The target was 6135_t:CDS:1, a protein from Paraglomus, of which this sequence may be a single domain: MSVAAREFVERKIAENAVILFVKNWCPYCRRAEATINNLVDQYEKVDLAKMPEGEPEGSDIQEYLYQKTKQSTVPNIFIRQQHIGGNDRLQELVANKSIQKILEKL

The binder was a nanobody, numbered sequentially along its chain, and it started as: EVQLVESGGGLVQAGGSLGLSCSASGLIFSQNKMGWYRQAPGKQREFVARIMVLGLTRYADTVKGRFTISRDNAKNTVYLQMNSLKPEDTAVYYCSSQSGLGPDYWGQGTLVTVSS

The site on the target comprised a helical stretch from Arg30 to Leu39, the loop from Val40 to Tyr43, and a second patch of helical Ile99, Gln100 and Leu103 with nearby Leu106. All structures and binding outcomes here were computational estimates, and none was measured.

The first variant put threonine in place of the binder's Ile28 in CDR1 and asparagine in place of Ser99 in CDR3. Neither had reliable contacts, since the starting design could not be docked with confidence. The pair was predicted to impair binding and was dropped. Its placement was also uncertain, leaving no structural explanation.

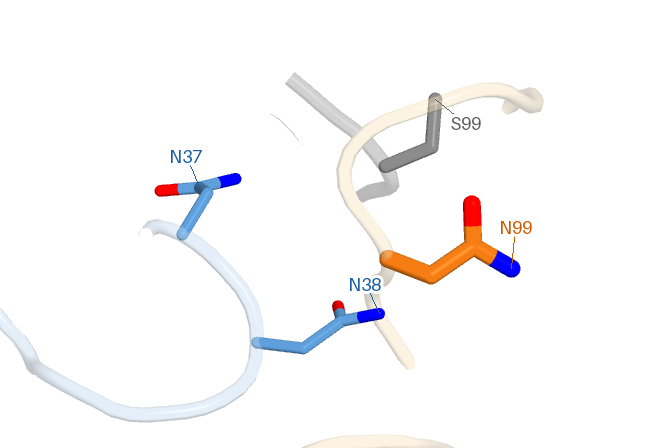
Asparagine in place of Ser99 near target Asn37 and Asn38, with the old side chain gray, the new one orange and target residues blue. Only one of the repeated predictions is pictured each time, with dashes for its possible hydrogen bonds; the description keeps to bonds found in a majority of the models.

Again from the start, phenylalanine went in place of Met52 in CDR2, which likewise had no established partners. This variant was more likely to bind, by the model, and became the best design so far. A credible pose emerged, with the ring against the target's Leu39, Val40 and Asp41. Its broad nonpolar face probably helped settle CDR2 there.

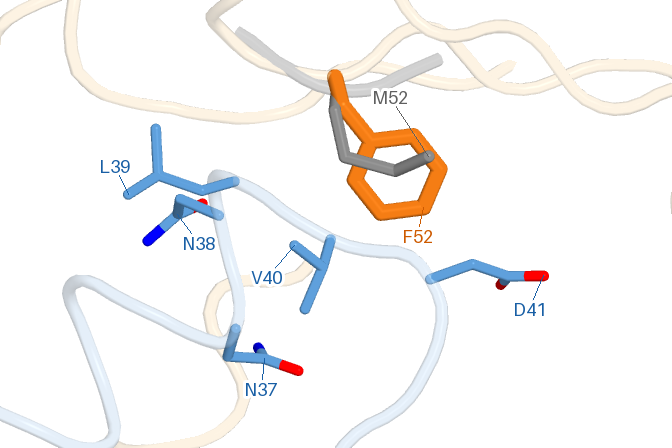
Phenylalanine in place of Met52, with target Asn37 through Asp41.

Next came phenylalanine in place of Lys33, leucine in place of Phe52, valine in place of Leu56 and arginine in place of Ser99. Lys33 had hydrogen-bonded to target Asn37 and Asn38, and the Ser99 backbone to Asn37, while Phe52 covered Leu39 to Asp41 and Leu56 grazed Asp41. Predicted binding was greatly impaired. No dependable pose remained, and no single mutation could be blamed.

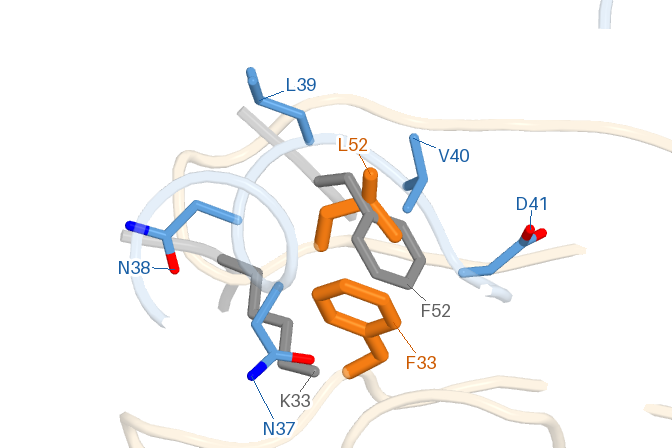
Leucine in place of Phe52 and phenylalanine in place of Lys33, with target Asn37 through Asp41.

Proline was tried in place of Leu54, a CDR2 residue resting on the target's Leu39 and Gln100. By the model, the variant was much less likely to bind, and its position became uncertain. Proline offers less reach and constrains the backbone, either of which could have unseated the loop.

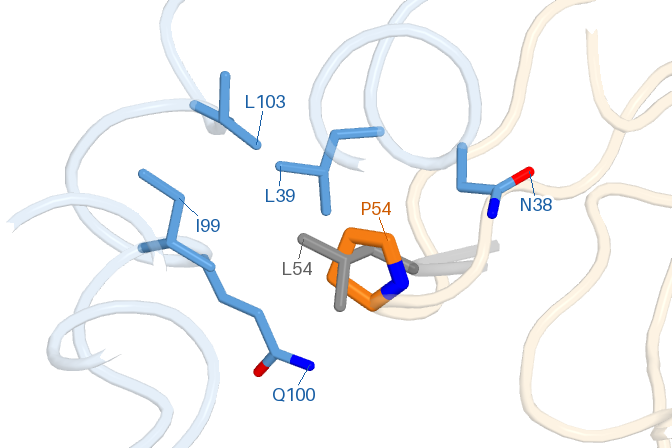
Proline in place of Leu54, near target Leu39, Ile99 and Gln100.

Valine in place of Phe52 changed the side chain lying across target Leu39, Val40 and Asp41. This was predicted to impair binding severely, and no clear pose was found. Valine is also hydrophobic, but was probably too short to span those residues.

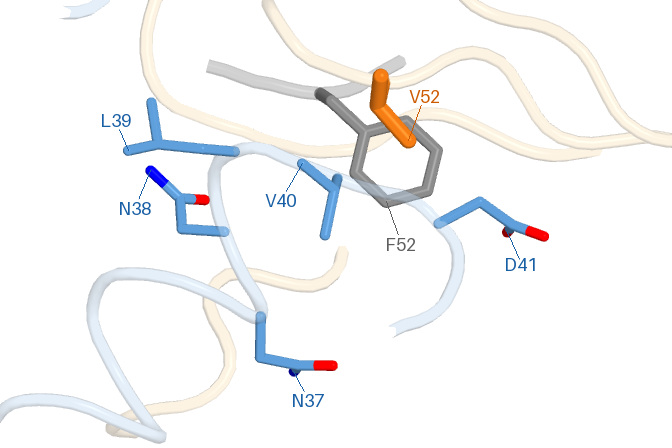
Valine in place of Phe52, with target Asn37 through Asp41.

Another variant combined methionine in place of Phe52, over the same target stretch, with glycine in place of Ser99, whose backbone bonded to target Asn37. Together they were predicted to improve binding, and both were kept. Met52 covered target Asn38 through Asp41, while Gly99 only brushed Asn38. The Lys33 backbone lost its bond to Asn38, but binder Gln98 now hydrogen-bonded to Asn37, and the Gly100 backbone to both asparagines. This design differed from the start only by Gly99, so that mutation helped alongside Met52, perhaps by letting CDR3 rearrange.

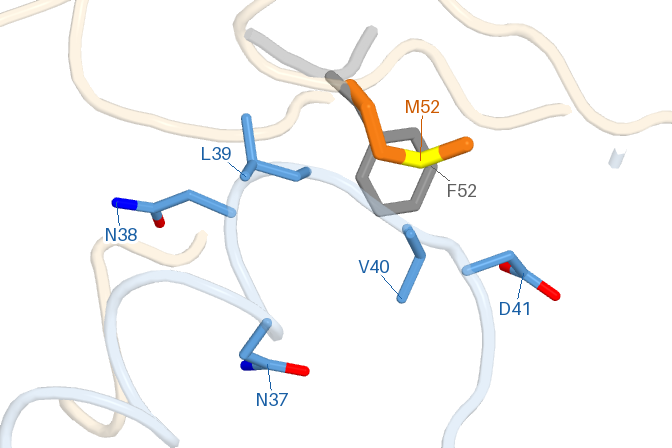
Methionine in place of Phe52, with target Asn37 through Asp41.

Asparagine then went in place of Arg58, which packed against target Asp41 and formed a salt bridge with it. Predicted binding was essentially unchanged, and Arg58 stayed. Asn58 still lay against Asp41 and hydrogen-bonded to it, although binder Lys33 and Met52 lost some packing. A neutral donor apparently could stand in for the charge.

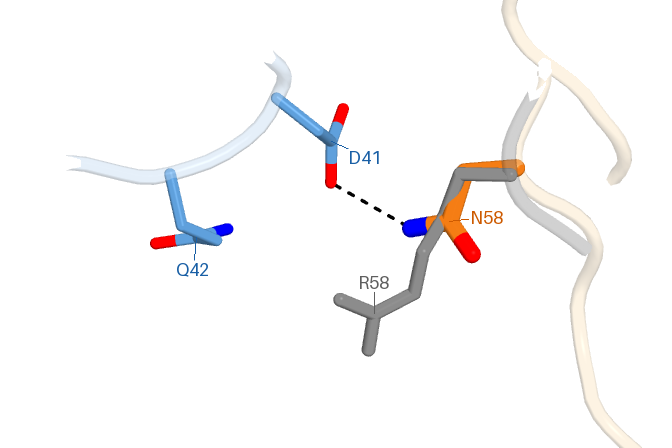
Asparagine in place of Arg58, beside target Asp41 and Gln42.

Isoleucine in place of Val53 altered a residue that rested on target Asn38 and shared a backbone-to-backbone hydrogen bond with it. The variant was far less likely to bind, by the model, and had no trustworthy pose. Where backbones approach so closely, even one extra carbon may have been too much.

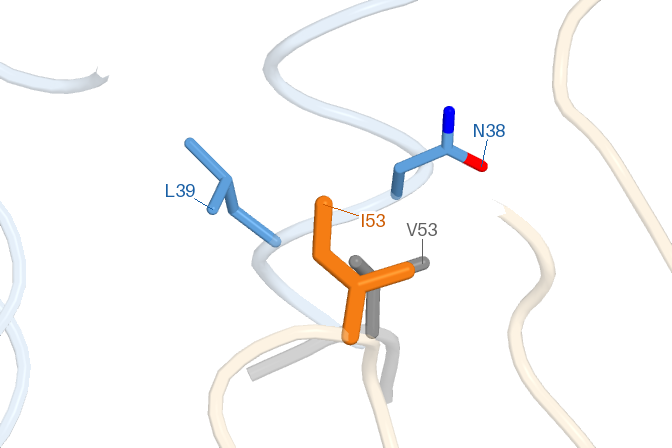
Isoleucine in place of Val53, beside target Asn38 and Leu39.

One variant carried arginine in place of Lys33, tyrosine in place of Arg50, alanine in place of Gln98 and aspartate in place of Gly100. Arg50 had formed a salt bridge with target Asp41; the others hydrogen-bonded to Asn37, and Gly100 also to Asn38. The set was predicted to impair binding heavily. Docking became unreliable, plausibly because so much of the polar network changed at once.

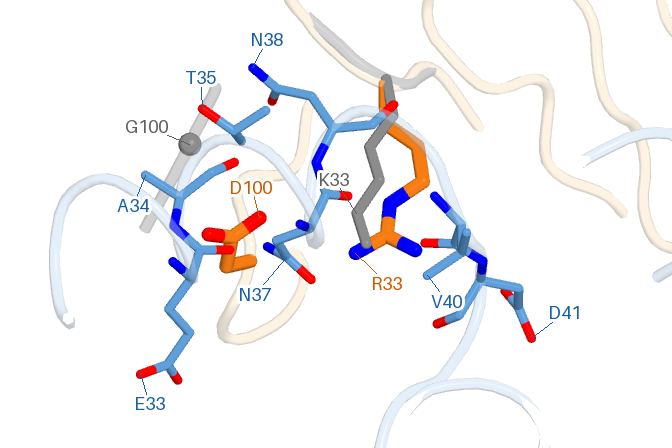
Aspartate in place of Gly100 and arginine in place of Lys33, overlaid on the earlier pose near target Asn37, Asn38 and Asp41.

In CDR3, asparagine was put in place of Leu101, which lay on the target helix at Glu33, Ala34 and Asn37. Binding became much less likely, by the model. The nanobody shifted, and Asn101 hydrogen-bonded at target Gln42 and Tyr43, while binder Gln98 and Gly100 lost their bonds to Asn37. Leucine's nonpolar packing had probably held CDR3 on the helix.

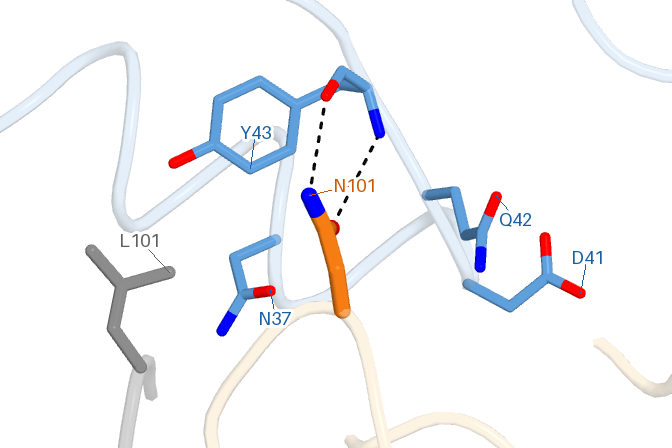
Asparagine in place of Leu101, with the earlier binder overlaid on the variant's pose near target Asn37, Asp41, Gln42 and Tyr43.

Asparagine in place of Gln31 shortened a CDR1 side chain that only skimmed target Asn38. The mutation was predicted to impair binding sharply and left no convincing pose. So faint a contact did not explain the effect.

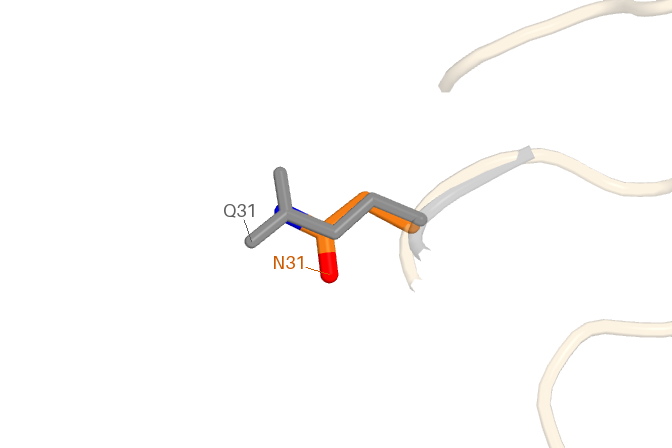
Asparagine in place of Gln31, with no target residue near enough to draw.

Phenylalanine in place of Leu54 was paired with serine in place of Gly99. The leucine had packed on target Leu39 and Gln100, and the glycine had grazed Asn38. By the model, this variant was far less likely to bind. Phe54 additionally reached target Ile99, but Ser99 made only glancing contacts, and binder Gln98 and Gly100 lost their bonds to Asn37. Those bonds had arrived with Gly99, so serine may have undone them, though the ring could also have contributed.

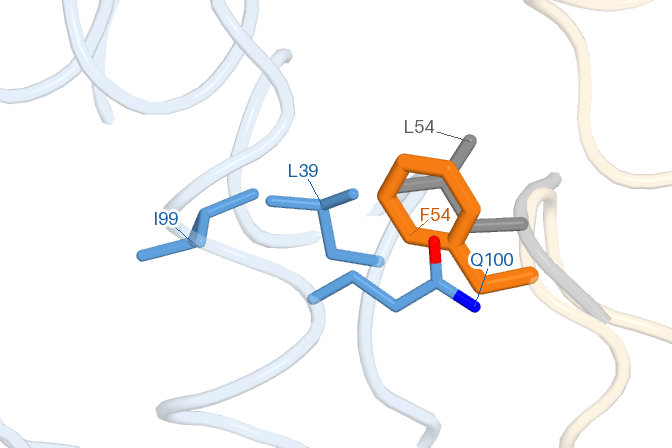
Phenylalanine in place of Leu54, beside target Leu39, Ile99 and Gln100.

The next variant had glutamate in place of Gln31, histidine in place of Arg50, threonine in place of Gly99 and glutamate in place of Asp104. Arg50 had been salt-bridged to target Asp41, Gln31 and Gly99 had brushed Asn38, and Asp104 had no lasting contact. The combination was predicted to improve binding, and all four were carried forward. His50 packed on Asp41 and hydrogen-bonded to it, while the other three remained peripheral. Binder Arg58 gained packing on target Gln42, and Lys33 lost some contact with Asn37. A closer fit to the target loop may have helped, but no mutation was isolated.

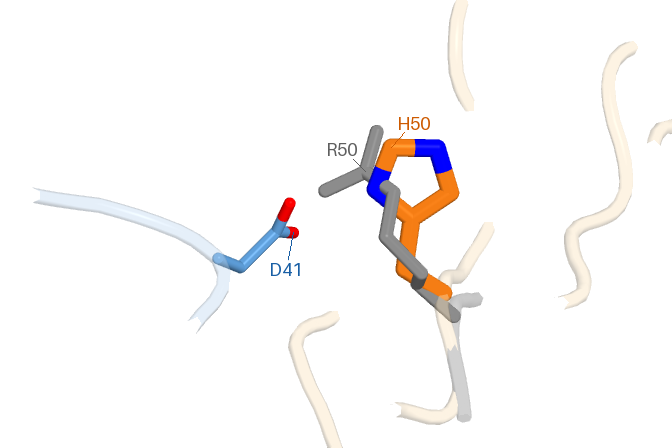
Histidine in place of Arg50, beside target Asp41.

On this new background, glutamine went in place of Leu54, still seated on target Leu39 and Gln100. A large impairment of binding was predicted. Gln54 kept both contacts and added a hydrogen bond to Gln100, while binder Met52 lost its packing on Asn38. The bond probably could not repay the cost of placing an amide against nonpolar Leu39.

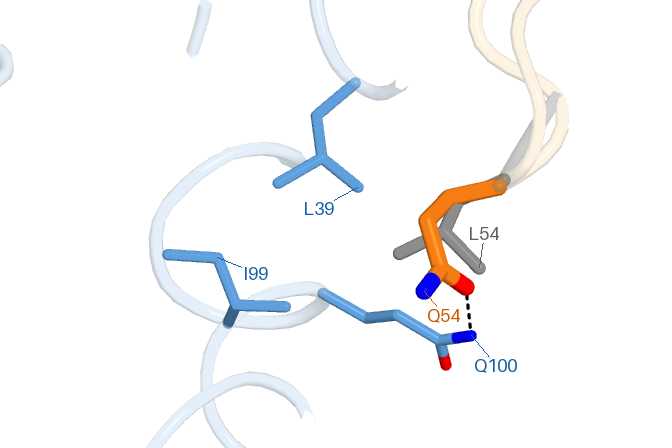
Glutamine in place of Leu54, beside target Leu39, Ile99 and Gln100.

Leucine in place of His50 changed a residue that both packed on target Asp41 and hydrogen-bonded to it. This variant was less likely to bind, by the model. Leu50 kept only the packing, and binder Arg58 lost contact with target Gln42. The carboxylate seemed to prefer a polar partner here.

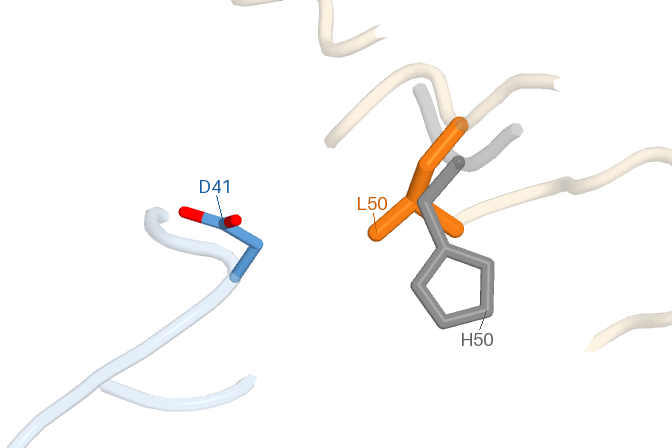
Leucine in place of His50, beside target Asp41.

CDR2 then received isoleucine in place of Met52, tyrosine in place of Leu54, glycine in place of Leu56 and tyrosine in place of Arg58. On the target, Met52 had covered Asn38 to Asp41, Leu54 had met Leu39 and Gln100, Leu56 had skimmed Leu39, Val40, Leu103 and Leu106, and Arg58 had engaged Asp41 and Gln42. These mutations were predicted to impair binding greatly, and the pose became uncertain. Branched Ile52 may have shared valine's poor reach, but the effects could not be separated.

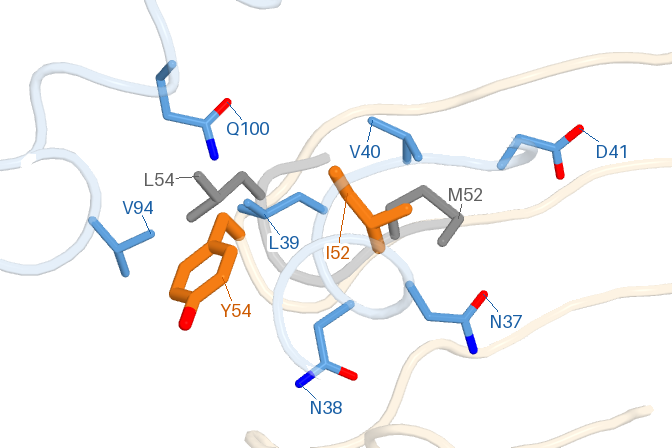
Isoleucine in place of Met52 and tyrosine in place of Leu54, near target Asn37 through Asp41 and Gln100.

Aspartate in place of Leu54 brought a charge to the contact with target Leu39 and Gln100. The model made binding far less likely and gave no reliable pose. A carboxylate is costly to bury, which fit the idea that this position needed nonpolar bulk.

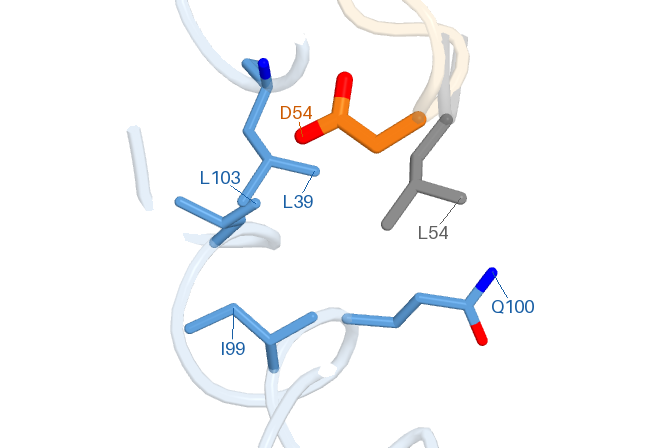
Aspartate in place of Leu54, overlaid on the earlier pose near target Leu39, Ile99, Gln100 and Leu103.

Leucine was tested in place of Gln98, a hydrogen-bond partner of target Asn37. It was predicted to impair binding drastically, with no settled placement. Leucine's side chain cannot hydrogen-bond, so the loss of that pairing was the likely cause.

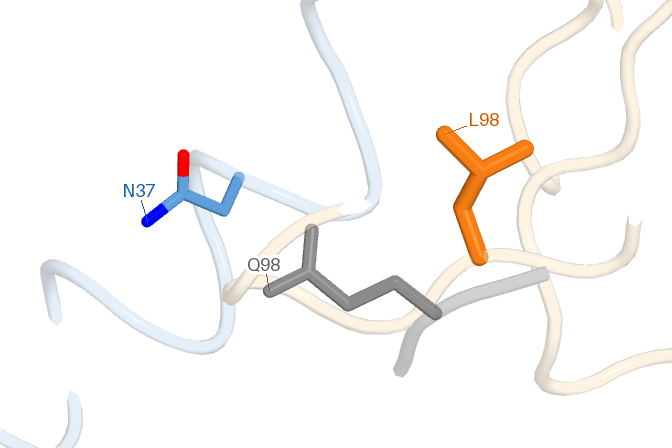
Leucine in place of Gln98, beside target Asn37.

Lysine in place of Gln98 was combined with glutamate in place of Thr99, which had respectively bonded to target Asn37 and grazed Asn38. The variant was less likely to bind, by the model. Both new side chains made only light contact, and neither Lys98 nor Lys33 hydrogen-bonded to Asn37. Losing those bonds probably mattered, though the two mutations were not tested separately.

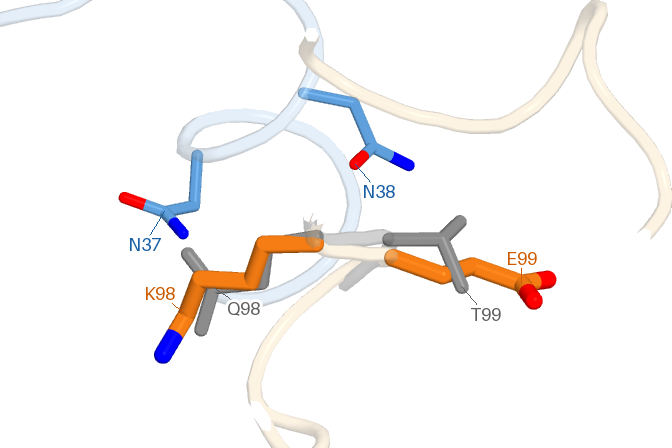
Lysine in place of Gln98 and glutamate in place of Thr99, beside target Asn37 and Asn38.

The best design overall differed from the start by Glu31, His50, Thr99 and Glu104. It was far more likely to bind, by the model, although its predicted interface was only moderately confident. Its sequence was: EVQLVESGGGLVQAGGSLGLSCSASGLIFSENKMGWYRQAPGKQREFVAHIMVLGLTRYADTVKGRFTISRDNAKNTVYLQMNSLKPEDTAVYYCSSQTGLGPEYWGQGTLVTVSS

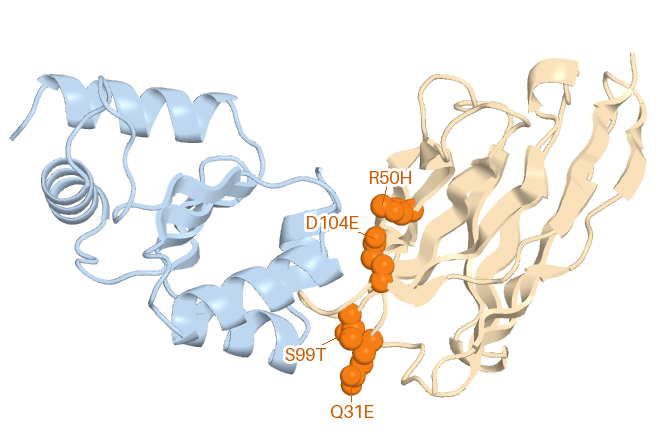
The final complex, with the target pale blue, the binder pale orange and side chains that differ from the start as orange spheres.

The predictions favored a binder that gripped the target's Asn37 to Asp41 with both polar and nonpolar groups. Target Asn37 and Asn38 drew hydrogen bonds from binder Lys33, Gln98 and the backbones of Val53 and Gly100. Target Asp41 suited donors or positive charges, supplied by Lys33, His50 and Arg58, with asparagine equally acceptable at 58. For packing, they favored a long or broad hydrophobic side chain at binder position 52, leucine at 54 against target Leu39 and Gln100, and leucine at 101 against the helix around Ala34. Binder position 99 took glycine or, with accompanying mutations, threonine.

They disfavored valine at binder position 52, isoleucine at 53, proline or polar groups at 54, leucine at 50 or 98, asparagine at 101 and, for unclear reasons, asparagine at 31. New hydrogen bonds did not make up for giving up a well-placed leucine.